Designing a nanobody against a ribosomal subunit interface protein

How does a binder grip a surface that is partly oily and partly charged? The site on this ribosomal subunit interface protein, from an unclassified Bacteroidota bacterium, places a strand beside a helix. The strand offers backbone groups for hydrogen bonding, and hydrophobic side chains lie among acidic ones that are costly to bury without a partner. Every effect on binding described here comes from predicted structures, with nothing measured at the bench.

The target sequence: MKVDIQSIHFDADKKLLAFISEKLEKVNTFHTGIKSADVYLRIEKDAEKENKAVEVKLNMNGIDVFAKEHSSTFEAATDLVLDKVVAQVKKHKEKLQAKSS

The starting nanobody: QVQLVESGGGSAQPGGSLRLSCAVSGSYPGILSYGWFRQAPGKQRELVARITDADGTANYADSVKGRFTISRDNGWNTVYLQSNSLKPEDSAVYYCNVWVLPLSPNIFRLYWGQGTQVTVSS

Backbone model:
Amino acid sequence: MKVDIQSIHFDADKKLLAFISEKLEKVNTFHTGIKSADVYLRIEKDAEKENKAVEVKLNMNGIDVFAKEHSSTFEAATDLVLDKVVAQVKKHKEKLQAKSS
Amino acid sequence: QVQLVESGGGSAQPGGSLRLSCAVSGSYPGILSYGWFRQAPGKQRELVARITDADGTANYADSVKGRFTISRDNGWNTVYLQSNSLKPEDSAVYYCNVWVLPLSPNIFRLYWGQGTQVTVSS
């Protein structure tokens, strides 16, 4: 799995990057067929609360799975967004098995 | 452009040792962390060991704690996995990875090696 993490218009802390990298590696360990992941970190300066945004795009053999979440911390937003993309991955695999078995 | 080359794999007897090496080459300003993973036939790829450059902290999978040691070479950008007290269940393709600090300060990228086979006879 190819992975890029981008912090948009800010410098992400190394501990945060390590946290996100470990979560992405666990997703790859448990959910095969992911070719690449692109992660975007933003601080939404016009928001008063929960202004840490994490977007994840997964490429899976010709489809893209996408989610975005916000929280007061990037770590919490990462957990939320990864739950969303994993759910979409599972739903996609169930549809493929139902059609092509 | 970053390339990883694993070496040091091969055959061992139970209780033996192998030292795996991963050489990191190319153009990059620095490395955030090194990792060793392994994948046996019919199994999922699993983390074996990780070392972060920020504080030098090493983390190990429970299955290898006390037997495997991750380390790095200052100045040559090489990470090692010293694999002692080898068991048949350690047989797998071993992959190194690195998270690279890019020339652009806002993009962090994961690179994988091609893998090296470790086979422990029963």

Residues are numbered sequentially along each chain, without an antibody numbering scheme. The nanobody's CDR3 loop pairs its backbone with target strand residues V3, I5 and S7. Binder W99 lies against both strand and helix, while binder R50, N97 and W99 make polar contacts with E25 on the target helix. Each variant is made from the best design so far and compared with it.

What happens with R50H+L110M? Binder R50, in CDR2, rests against target E22 and forms a salt bridge with E25, while L110, in CDR3, meets target V3 through both backbone and side chain. Predicted affinity is lower, and the variant cannot be placed reliably on the target. Histidine is shorter than arginine and mostly uncharged, so the salt bridge probably suffers, though the methionine may also contribute.

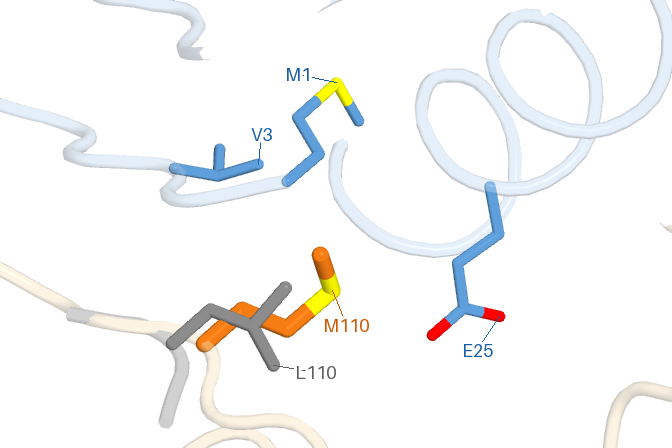
L110M near target M1, V3 and E25, with the old side chain in gray, the new one in orange and target residues in blue. Each close-up shows one of several predicted models, with close polar atoms joined by dashes; the text goes by what most predictions agree on, which may be fewer bonds.

How does R50H+L110F compare, with the same histidine facing the acidic helix and a ring replacing the leucine beside target V3? It too has lower predicted affinity and an uncertain binding position. The shared histidine is a natural suspect, but neither variant separates it from the change at binder position 110.

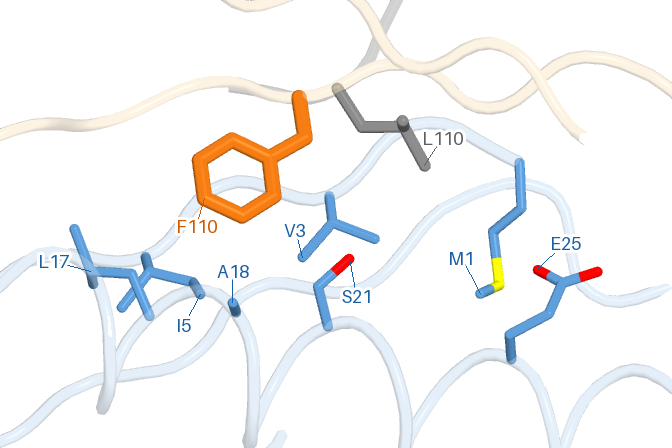
L110F with surrounding target residues, including V3, I5, S21 and E25.

What about A54V+R109G? Binder A54, in CDR2, has no regular partner on the target, whereas R109, in CDR3, forms a salt bridge with target D4. The prediction is for lower affinity, with no dependable arrangement of the complex. Glycine cannot pair with the acid and makes a strand floppier, which seems the likelier cause.

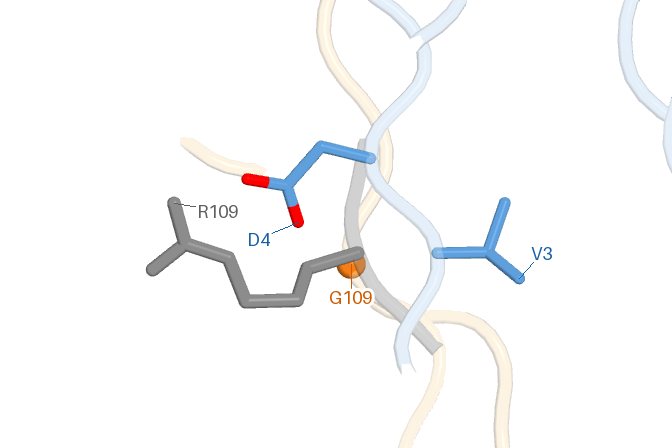
R109G beside target V3 and D4, with the variant laid onto the earlier design's pose.

What do the CDR3 mutations L101F+L103D do? Binder L101 leans on target K14, and L103 makes no lasting contact. Predicted affinity is higher, and this becomes the best design so far. F101 lies against target L17, while D103 stays clear of the target. Elsewhere, binder A54 reaches target K14 and binder N106 adds a hydrogen bond to target S7. A ring against leucine is a plausible hydrophobic gain, although the aspartate could help indirectly.

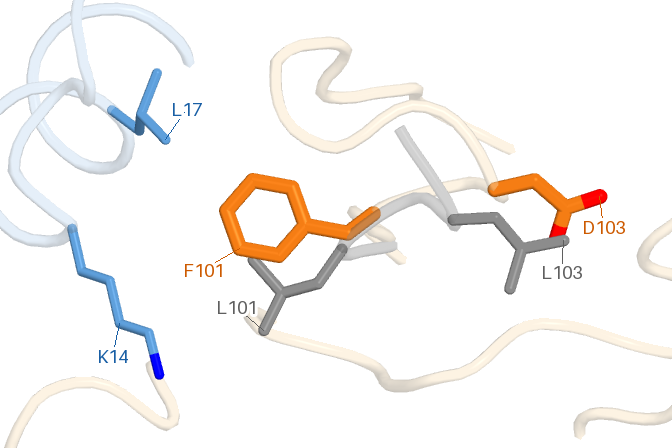
L101F+L103D with target K14 and L17.

Where does N106G+L110M lead? These binder residues sit at opposite ends of the paired strand, N106 hydrogen bonding with target S7 and L110 with target V3. Predicted affinity is much lower, and the complex is left unresolved. Glycine keeps its backbone groups but gives up a polar side chain and adds flexibility, so the pairing may fray, perhaps with methionine fitting less well at the other end.

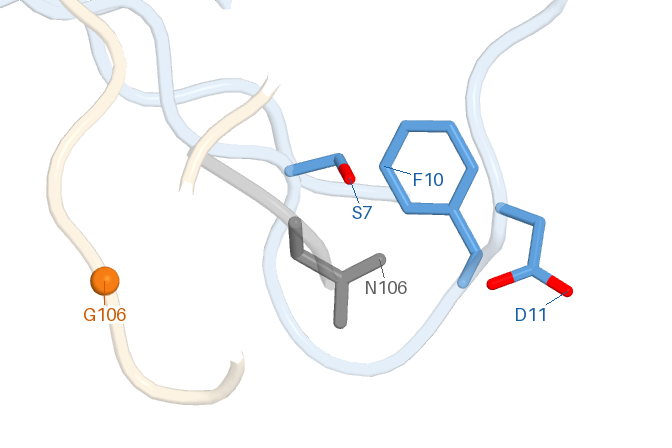
N106G near target S7, F10 and D11, with the variant laid onto the earlier design's pose.

What follows from D53A+I107R+F108L? Binder D53, in CDR2, has no consistent contact. In CDR3, I107 touches target Q6, and F108 pairs with the backbone of target I5 while its ring meets I5 and L17. Predicted affinity is much higher, so all three mutations are carried forward. R107 still touches Q6 and adds a salt bridge with target D4, L108 keeps the contacts of the ring, and A53 remains unengaged. Binder L32 and A54 lose touch with target K14. The new charge pair is the most visible explanation, but a better fit for leucine or the removal of an acid could share the credit.

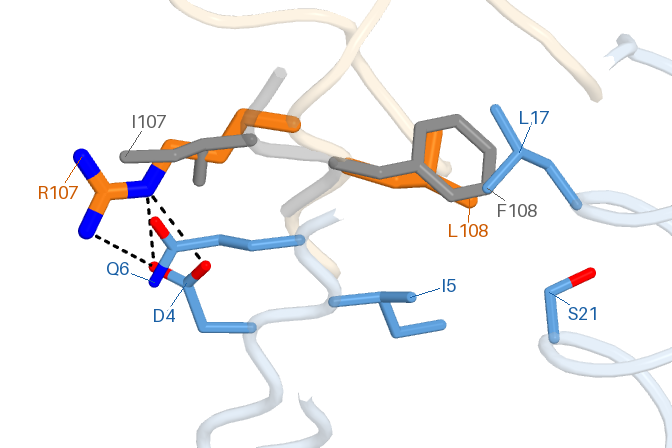
I107R+F108L with target D4, I5, Q6, L17 and S21.

How does the design respond to N97P+P105G? At the base of CDR3, binder N97 hydrogen bonds with target E25, while P105, further along the loop, only grazes target L17. Predicted affinity is far lower. Neither new residue holds a contact, binder F37 leaves target T29, and binder N106 loses hydrogen bonds to target S7 and D11. Proline cannot donate a hydrogen bond to E25, and moving the loop's rigid point may also distort its shape.

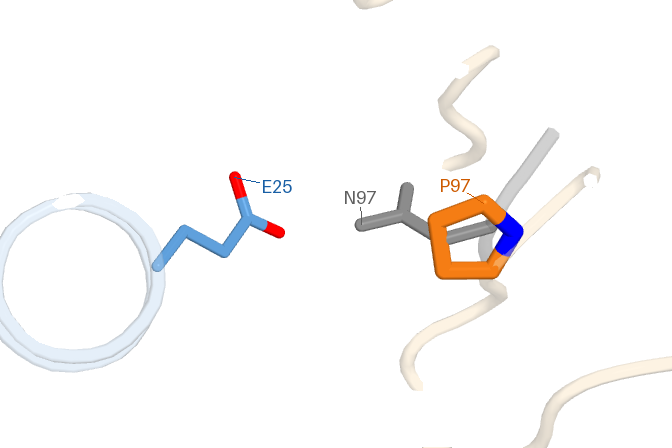
N97P beside target E25.

What comes of L32S+L110A? Binder L32, in CDR1, covers target L17 and A18 on the helix, and L110 covers target V3. The variant has much lower predicted affinity and no trustworthy binding position. Both replacements are small, so the likely cost is lost hydrophobic burial in two parts of the site.

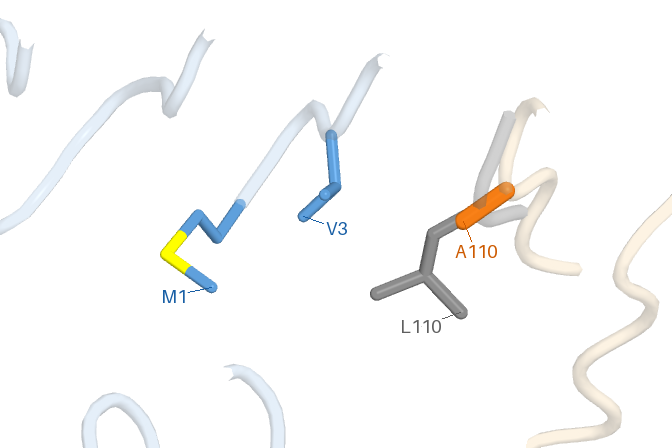
L110A near target M1 and V3.

And L32Y+N97E+L108M? Binder L32 touches target L17 and A18, N97 bonds with target E25, and L108 sits against target I5 and L17. Predicted affinity is again much lower, with the contacts too uncertain to read. Glutamate at 97 would put a negative charge next to E25, a plausible source of repulsion. With that change present, little can be concluded about the tyrosine or methionine.

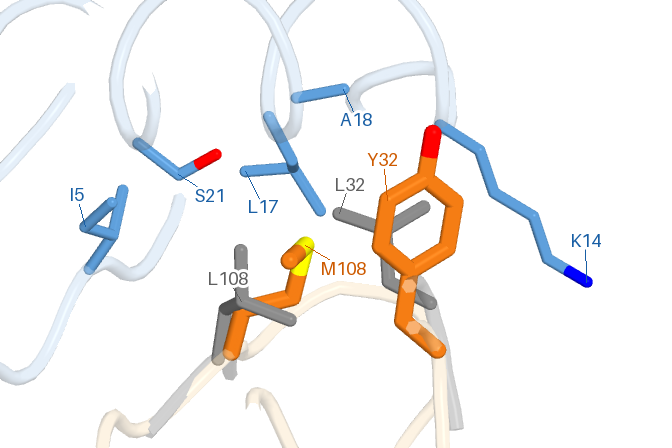
L32Y+L108M with target I5, K14, L17, A18 and S21.

What is the effect of R107H+R109E+L110T? Both binder arginines form salt bridges with target D4, and L110 adjoins target V3. The computed affinity is far lower, and no convincing complex emerges. D4 would face a mostly neutral histidine and another acid, which probably turns attraction into repulsion. Threonine also offers V3 less hydrophobic surface.

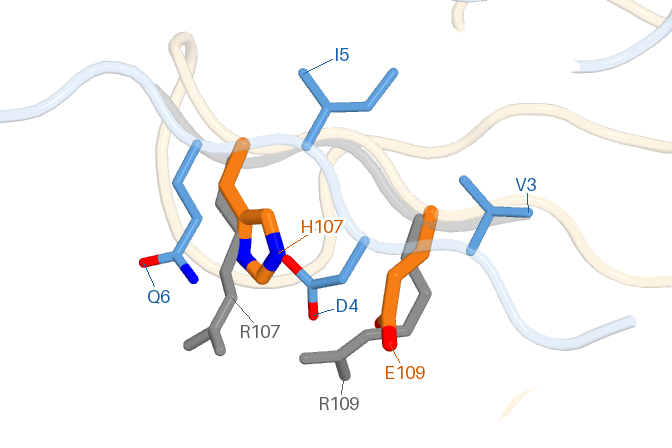
R107H+R109E along target V3, D4, I5 and Q6, with the variant laid onto the earlier design's pose.

How does L32Q+N106Q+R107K fare? Binder L32 lies on target L17 and A18, N106 bonds with target S7 and D11, and R107 pairs with target D4. Predicted affinity is much lower. Q32 only brushes target A18 and S21, and binder F101 also loses target L17. K107 stays near D4 and Q6 but forms no salt bridge. Q106 keeps its bonds to S7, touches D11 and reaches the backbone of target A12. The exposed hydrophobic patch and missing charge pair probably outweigh that addition, and lysine's charge evidently does not guarantee arginine's interaction.

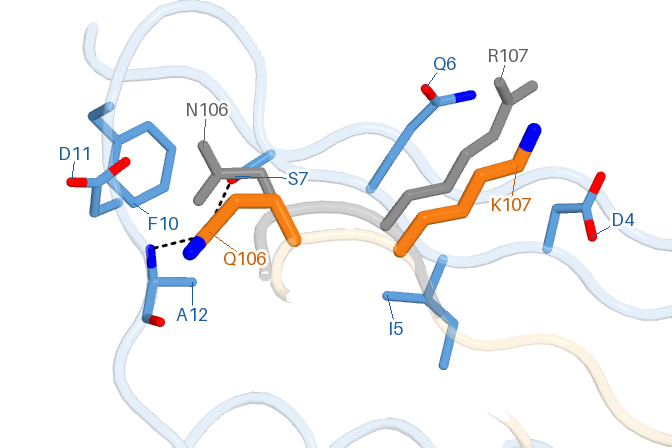
N106Q+R107K with target residues including D4, Q6, S7, D11 and A12.

What does N106L+R107S+L108F bring? This stretch of the binder bonds with target S7 and D11, pairs with D4, and covers I5 and L17. Here predicted affinity is far lower, and the nanobody's placement is unreliable. Phenylalanine at 108 was compatible with the starting complex, so suspicion falls more on the lost polar side chain at 106 and lost charge at 107.

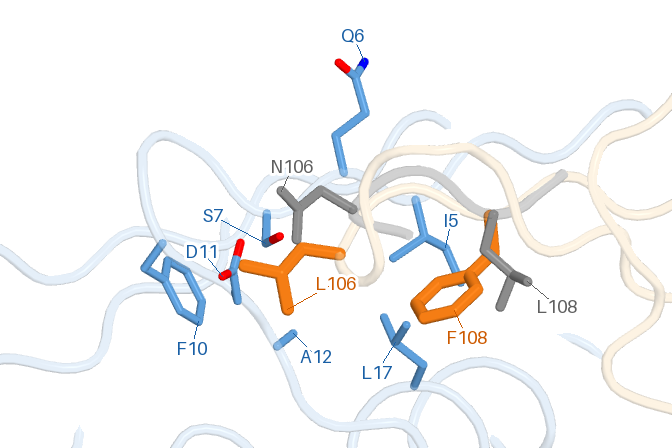
N106L+L108F near target I5, S7, D11 and L17, with the variant laid onto the earlier design's pose.

What happens on the helix side with L32G+R50K? Binder L32 contacts target L17 and A18, and R50 now forms salt bridges with both target E22 and E25. The result is lower predicted affinity. G32 no longer engages the target, and K50 pairs only with E25. Binder F101 loses target L17 and binder L108 loses target I5, although binder N106 gains contact with target D11 and the A12 backbone. Removing the leucine may loosen the neighbouring hydrophobic cluster, while lysine seems less able than arginine's broad tip to span two acids.

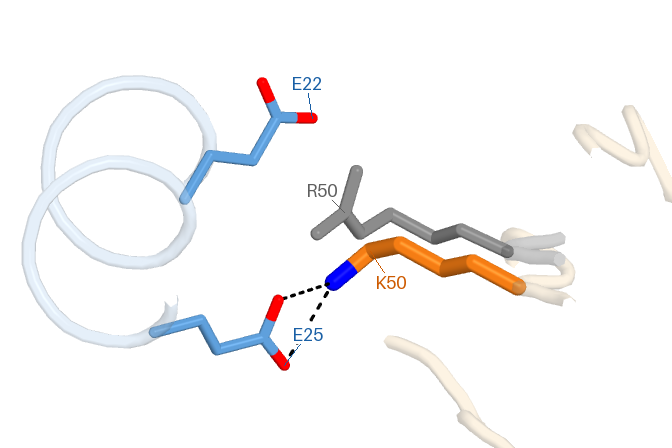
R50K with target E22 and E25.

What should we expect of F101W+N106R+R109L? Binder F101 rests on target K14 and L17, N106 bonds with target S7 and D11, and R109 pairs with target D4. Predicted affinity is lower. W101 keeps the same neighbours, and L109 touches D4 without a salt bridge. R106 retains the backbone pairing with S7 but loses the other bond to it, reaching instead along target H9 and F10 to form a salt bridge with D11. Binder W112 also bonds to the backbone of target M1. The gains may fail to repay the losses at D4 and S7, but the contacts alone do not settle it.

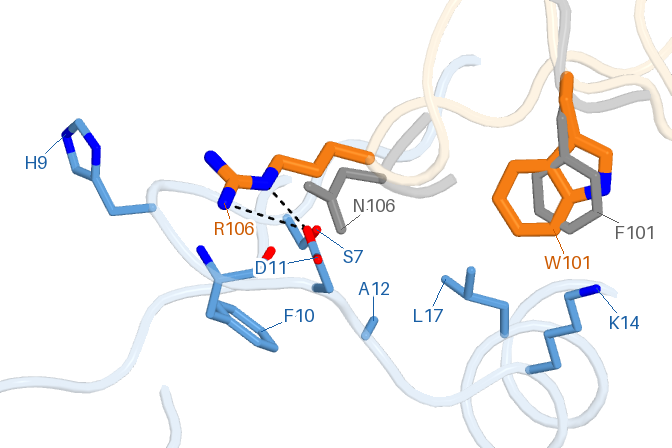
F101W+N106R with target residues including S7, H9, F10, D11, K14 and L17.

How about P105V+R107Y+L110F? Binder P105 skims target L17, R107 meets target D4 and Q6, and L110 sits on target V3. Much lower affinity is predicted, without a well-defined complex. Tyrosine cannot replace the charge pair with D4, and the other changes may disturb the loop's shape and its fit against the strand.

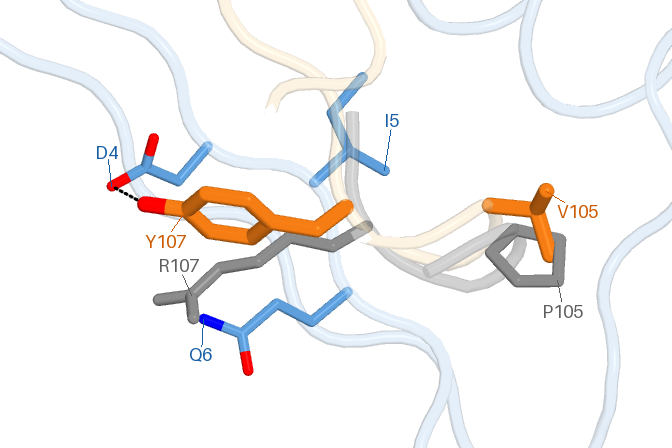
P105V+R107Y near target D4, I5 and Q6.

What results from L32I+R50K+F101W? Binder L32 and F101 flank target L17, and R50 spans target E22 and E25. Although each swap keeps its chemical class, predicted affinity is far lower and the binding position is in doubt. No contacts are available to explain this. K50 and W101 each appeared in a defined complex before, so isoleucine's different branching, or the combination, may fit poorly.

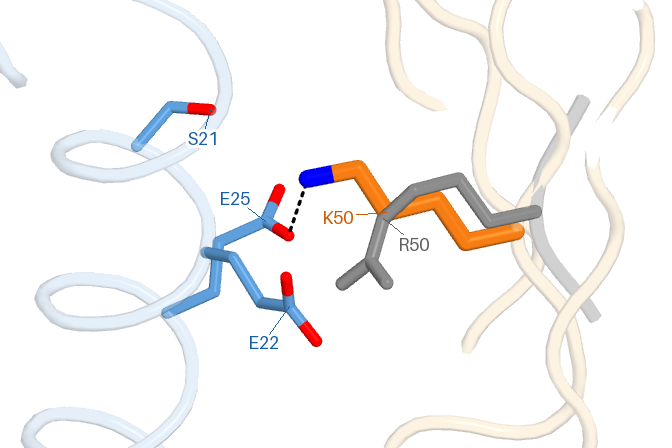
R50K near target S21, E22 and E25.

What about L32F+V100L? Binder L32 touches target L17 and A18, while V100, in CDR3, has no persistent contact. Predicted affinity is higher, and both mutations are kept. F32 covers L17 and A18 and extends to target K14. L100 stays off the target, but its neighbour, binder W99, now reaches target L24. A flat, wholly nonpolar ring probably covers this part of the helix well, though L100 may contribute by adjusting the loop.

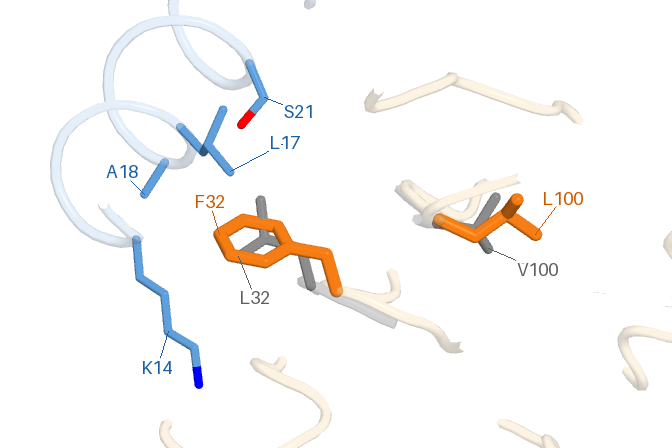
L32F+V100L with target K14, L17, A18 and S21.

This last variant is the best overall, carrying L32F+D53A+V100L+L101F+L103D+I107R+F108L. Its predicted affinity is much higher than that of the starting nanobody, and its interface is modelled with confidence.

The final sequence: QVQLVESGGGSAQPGGSLRLSCAVSGSYPGIFSYGWFRQAPGKQRELVARITAADGTANYADSVKGRFTISRDNGWNTVYLQSNSLKPEDSAVYYCNVWLFPDSPNRLRLYWGQGTQVTVSS

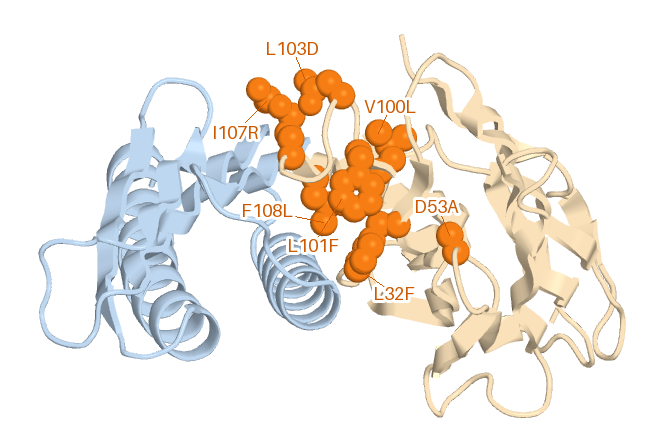
The whole final complex, with the target in pale blue, the binder in pale orange and side chains that differ from the start as orange spheres.

So what does this target want? The predictions favor a CDR3 strand that pairs binder N106, L108 and L110 with target S7, I5 and V3, using a small polar side chain at 106 and leucines at 108 and 110. Between them, arginines at 107 and 109 serve target D4. On the helix, they favor phenylalanines at binder positions 32 and 101 around target L17, with W99 spanning strand and helix. Target E22 and E25 are met by binder R50, with N97 and W99 also hydrogen bonding to E25. Framework residues F37 and Q44 add contact with target E25 and F30.

The predictions disfavor acids facing target D4 or E25, substitutes for the interface arginines (even lysine), small or polar residues at binder position 32, and changes to L110 or to the placement of proline and glycine in CDR3. Since every variant combines mutations, these preferences are inferred from patterns, and none is established for a single position alone.